# Shaping a minibinder against a GTP cyclohydrolase I domain protein

The target is a GTP cyclohydrolase I domain-containing protein from candidate phyla bacteria, possibly just one domain of it.

Target sequence: MKNKVDIISIDFKVSGTRIFIPFKAVCSVTDKEFSGEVVVEYIPKNKAVEYVDMERVVNEIASGKTTAEKLANNIYLTVKRSIIPKYLKVTIDVKHSKAHRPVQVWIESN

The starting minibinder, 69 residues long: NRKLERLRYYRRNSEVFREYFRHLYGDEISKYMGQGLSQDEAEEKAFEKIVPGYTQEDMEIVIDFVEEN

Predicted complex (target, then binder):
Amino acid sequence: MKNKVDIISIDFKVSGTRIFIPFKAVCSVTDKEFSGEVVVEYIPKNKAVEYVDMERVVNEIASGKTTAEKLANNIYLTVKRSIIPKYLKVTIDVKHSKAHRPVQVWIESN
Amino acid sequence: NRKLERLRYYRRNSEVFREYFRHLYGDEISKYMGQGLSQDEAEEKAFEKIVPGYTQEDMEIVIDFVEEN
Repeated sequence: MKNKVDIISIDFKVSGTRIFIPFKAVCSVTDKEFSGEVVVEYIPKNKAVEYVDMERVVNEIASGKTTAEKLANNIYLTVKRSIIPKYLKVTIDVKHSKAHRPVQVWIESN
Repeated sequence: NRKLERLRYYRRNSEVFREYFRHLYGDEISKYMGQGLSQDEAEEKAFEKIVPGYTQEDMEIVIDFVEEN
């Protein structure tokens, strides 16, 4: 199953996880590179993402032509279905782009 | 709950859903099998214990995943 993240069961309290993953992508609108950092933040219920595999999956999602908004959405949905967390926020921190000034795009669970 | 009934249908009729569910809840399924339930009985019990508590957003995300695959 593509874009499925390996998971670890946890049977103890973890109040939060924040994962910082460098990314590089090509904008589907401008055909120009943009790069920065993906920040995945969640409060687990009883499952956590395996960190090395999370990085792999982020890079797979970023490898196609995309936008920061689509990248955020695809990563958000992937993590949501993989661990069903209590809370999830995915931020795309675009630090470098030839097309525009730096921006941040995020999707946050209710 | 329309989304929950859709997921119940997929639990019975979709191998994509069953593989997804086993991957996510393998530990819970194994616990029930250790209590004497068959694999199918354990999967059903885990489903009914866990999935009704999902938010509507969580249910929709899983439904969309199953329908896309």

The target's site includes a helical stretch (Y76, L77, K80, R81), the following loop residue I84, the N-terminal segment from M1 to S9, and K45, N46 and K47. Every structure and binding outcome here comes from computation rather than experiment.

Each candidate is compared with its parent, the best design so far, and its mutations carry forward only if it becomes the new parent.

## Helices 2 and 4 of the binder

What does E28Y do in helix 2?

Prediction: It is expected to hurt. The parent's glutamate forms a salt bridge with target K47 and a hydrogen bond with N46. The candidate cannot be placed reliably, but losing a negative charge beside a lysine is a plausible cause.

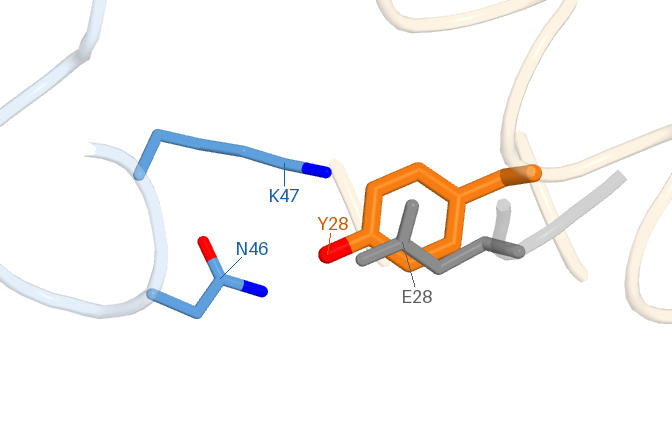
E28Y on the parent's pose near target N46 and K47, with the old side chain gray, the new one orange and target residues blue. Each close-up shows one of several predicted models, with close polar atoms joined by dashes; a bond that most other predictions lack is treated as absent in the text.

What if H23Y in helix 2 accompanies F65W in helix 4?

Prediction: Modelled binding is about the same. Y23 keeps histidine's packing against target K4, reaches I7 and hydrogen-bonds to D6, while binder Y20 also meets K4. W65 retains target R81 but loses M1. These gains and losses may cancel.

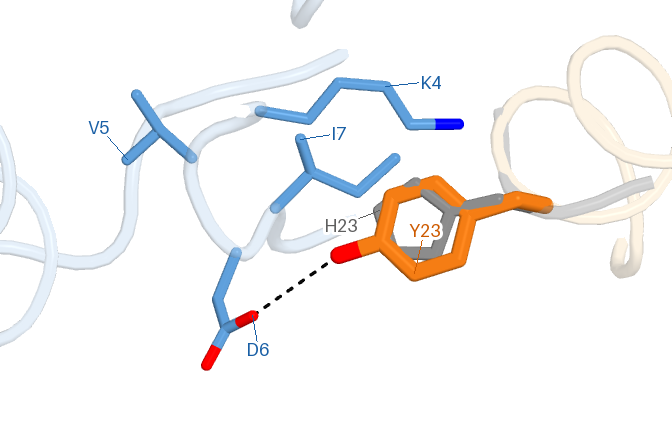
H23Y beside target K4, V5, D6 and I7.

How does helix 4 respond to D58G?

Prediction: The expected effect is negative. D58 pairs with the charge of target K80 and rests against I84. No dependable pose emerges, but glycine has no side chain for either job and may also loosen the helix.

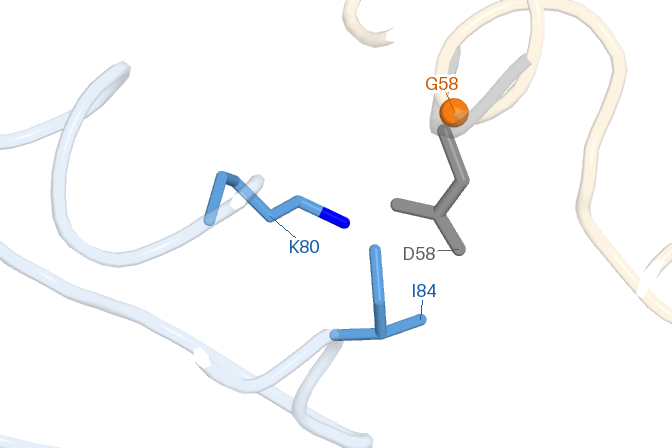
D58G on the parent's pose, with target K80 and I84.

What about a tyrosine in each helix, L24Y and D58Y?

Prediction: Computed binding is weaker. In the parent, L24's backbone hydrogen-bonds to target K47, and D58 bridges to K80. The candidate's placement is uncertain, and either the lost charge or the added bulk could be responsible.

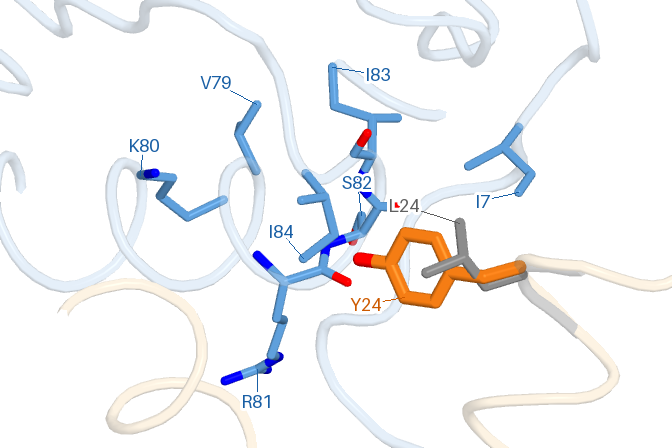
L24Y on the parent's pose, with target I7 and V79 through I84.

What does F65W do alone?

Prediction: It is expected to help, and this candidate becomes the parent. Tryptophan lies against target M1 and R81, as phenylalanine does, and its broader ring may cover those long side chains better. This suggests that H23Y offsets the benefit in the earlier pairing.

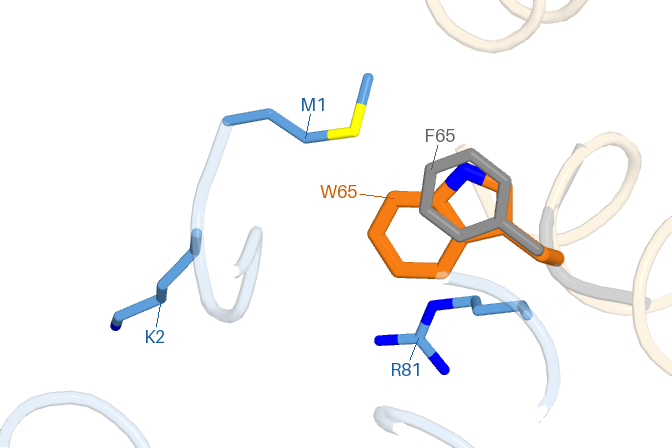
F65W with target M1, K2 and R81.

## Around the binder's loop

How do G53E in helix 3 and Y54W in the adjoining loop fare?

Prediction: Modelled binding is much stronger, and both mutations carry forward. Glycine has no steady contact, whereas E53 grazes target K45. W54, like the tyrosine, sits against target I84. Broader hydrophobic cover and charge attraction could each contribute, but their shares cannot be separated.

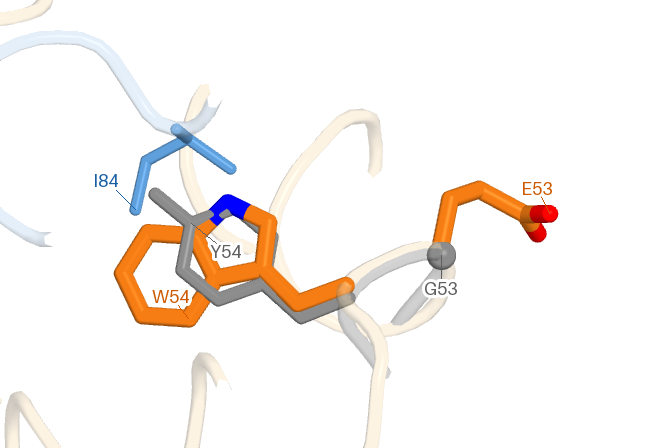
Y54W and G53E, with target I84.

What follows from V16I in helix 2 together with W54A?

Prediction: The pair is expected to hurt badly, and no reliable pose results. V16 has no lasting target contact, while W54 covers target I84. Stripping away the ring is the likelier cause, though V16I is not tested alone.

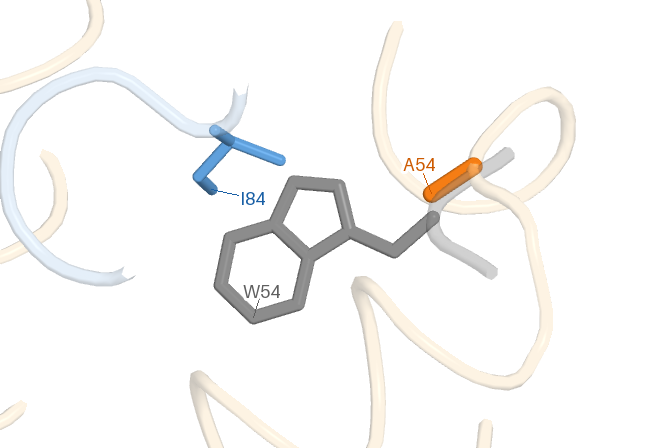
W54A beside target I84.

## Facing the target's lysines

What happens with arginines in helices 2 and 4, E28R and I61R?

Prediction: The computed effect is strongly negative. The parent's E28 pairs with target K47, and its I61 nestles against L77 and K80. The candidate's position is unresolved, but both mutations put positive charge where target lysines could repel it.

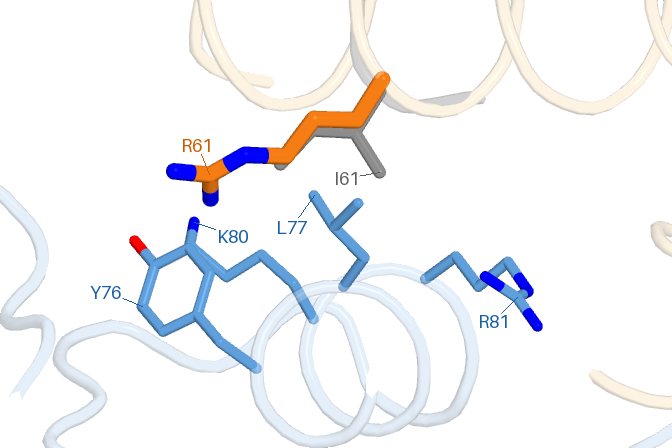
I61R on the parent's pose, with target Y76, L77, K80 and R81.

How does helix 2 take H23Y with L24K?

Prediction: Expected binding is far weaker. H23 lies along target K4 and hydrogen-bonds to the V5 backbone, while L24's backbone bonds to K47. Lysine may be unwelcome among these positive charges, but with paired mutations and no trustworthy pose, that remains a guess.

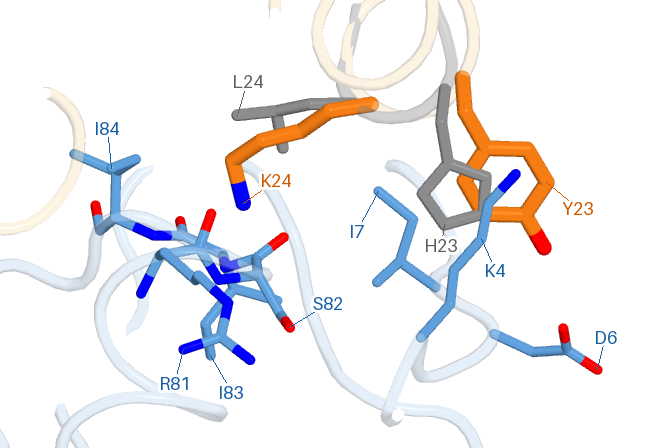
L24K and H23Y on the parent's pose, near target K4, D6, I7 and R81 through I84.

What does I50Y do in helix 3?

Prediction: The modelled effect is positive, so Y50 joins the parent. Isoleucine makes no steady contact, and tyrosine only brushes target N46. Elsewhere, binder E19 gains packing with target M1 and binder D27 with S9, while binder L24 loses its packing with K47. The benefit may come from a small resettling of the interface.

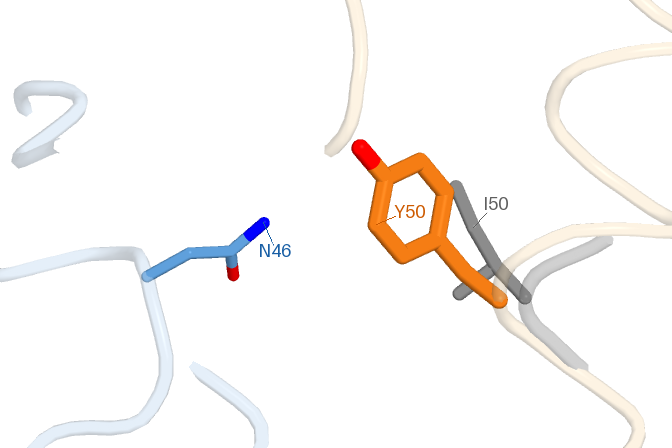
I50Y near target N46.

What about a neutral polar side chain in helix 2, L24Q?

Prediction: It is expected to hurt greatly. The backbone bond to target K47 survives and glutamine meets I7, although binder E19 leaves target M1. These contacts hardly explain so large a loss. Perhaps an amide is costly to shield from water where leucine sits comfortably.

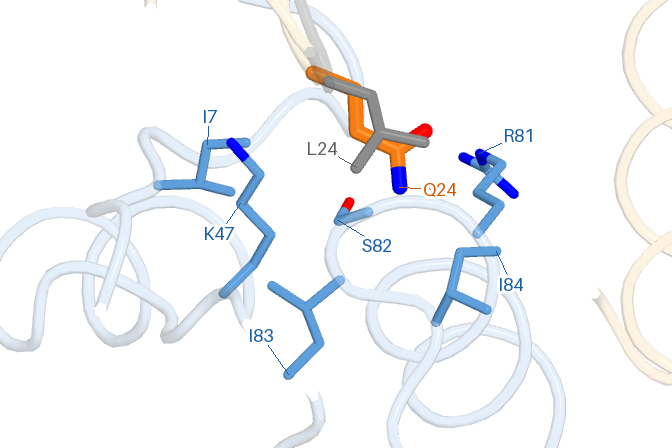
L24Q among target I7, K47 and R81 through I84.

## Polar side chains across the interface

How does E57L in helix 4 fare?

Prediction: Computed binding is much weaker. Glutamate packs against and hydrogen-bonds to target Y76, and forms a salt bridge with K80. Leucine merely leans on K80. Binder E19 and W65 also lose target M1, and binder V62 loses R81, suggesting that the carboxylate helps seat the wider interface.

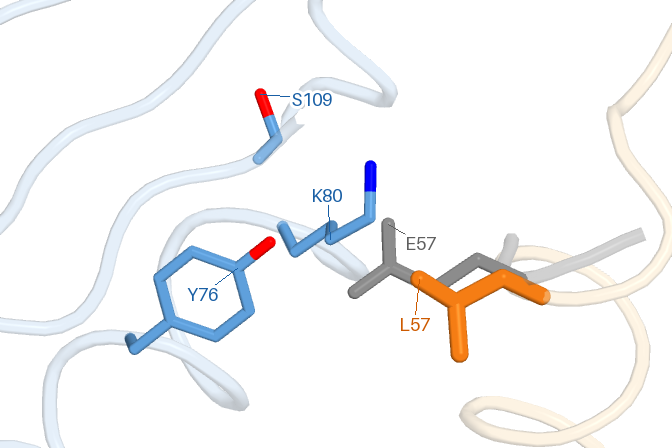
E57L with target Y76, K80 and S109.

What do H23Q and E28D do together in helix 2?

Prediction: Their expected effect is negative. Q23 still meets target K4 but lacks the bond to V5's backbone. D28 keeps the charge yet loses the bridge to target K47, probably because it is shorter. Packing by binder D27 and V62 also lapses. Either mutation could be responsible.

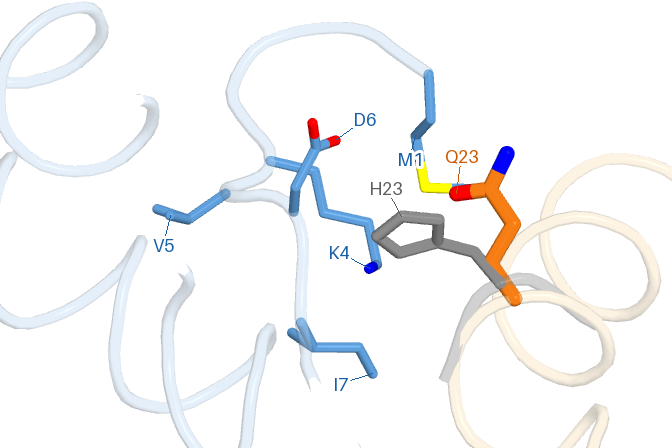
H23Q with target M1 and K4 through I7.

What if D27I in helix 2 comes with Y50I in helix 3?

Prediction: Modelled binding is far weaker. I27 only skims target S9, to which aspartate hydrogen-bonds, and I50 loses the light touch on N46. Binder L24 regains its packing, but binder H23 loses its bond to target V5 and binder V62 leaves R81. Undoing I50Y probably explains part of the drop, and the lost S9 bond may add to it.

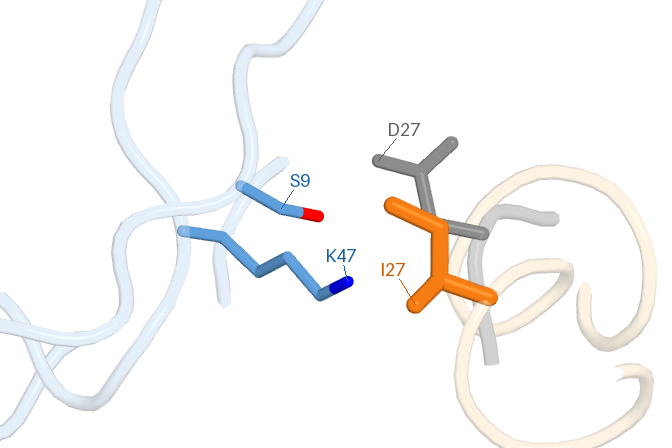
D27I beside target S9 and K47.

What does E53D change in helix 3?

Prediction: The computed effect is roughly neutral. Both acids make only glancing contact with target K45, so length seems unimportant here. Binder E19 and W65 lose packing with target M1, and binder D27 with S9, at no evident cost.

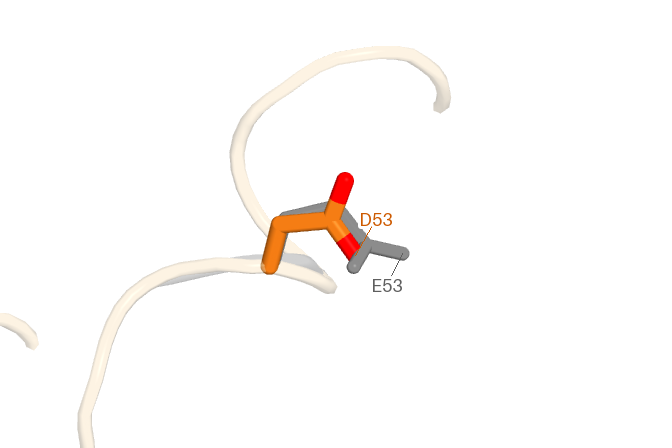
E53D, with no target residue close enough to draw.

How does H23R fare in helix 2?

Prediction: Expected binding is essentially unchanged. Arginine keeps target K4 and trades the V5 backbone bond for a salt bridge with D6, apparently an even exchange. Binder W65 gains contact with K4, while binder E19 and D27 lose packing.

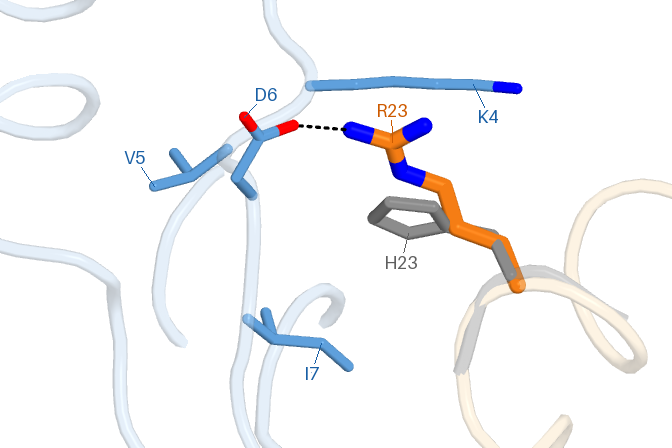
H23R with target K4, V5, D6 and I7.

## The whole interface

The best design carries I50Y, G53E, Y54W and F65W. Its interface is confidently modelled, and its predicted binding is much stronger than the starting design's.

Final sequence: NRKLERLRYYRRNSEVFREYFRHLYGDEISKYMGQGLSQDEAEEKAFEKYVPEWTQEDMEIVIDWVEEN

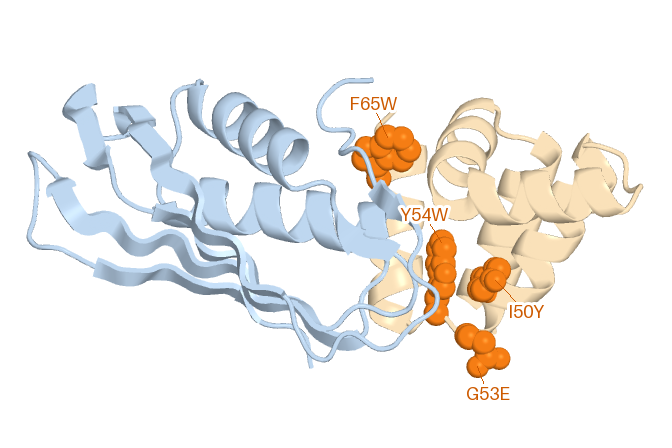
The final complex, with the target pale blue, the binder pale orange and side chains that differ from the start as orange spheres.

The predictions favor acidic binder residues facing the target's lysines: E57 and D58 at K80, and E28 at K47, where glutamate's reach seems useful. They also favor large aromatics, with W54 against target I84, W65 against M1 and R81, and Y50 near N46, although W54's gain is seen only alongside E53.

On the binder, L24 and probably I61 are best kept aliphatic, and D27 able to hydrogen-bond to target S9. Binder Y20 and Y25 contact target R81 and K47 respectively, but remain untested. Position 53 accepts either acid, and position 23 accepts histidine or arginine.

The predictions argue against removing the salt-bridging acids or putting a polar side chain at 24. Less directly, through paired mutations, they also discourage a small residue at 54 and positive charges at 28 and 61.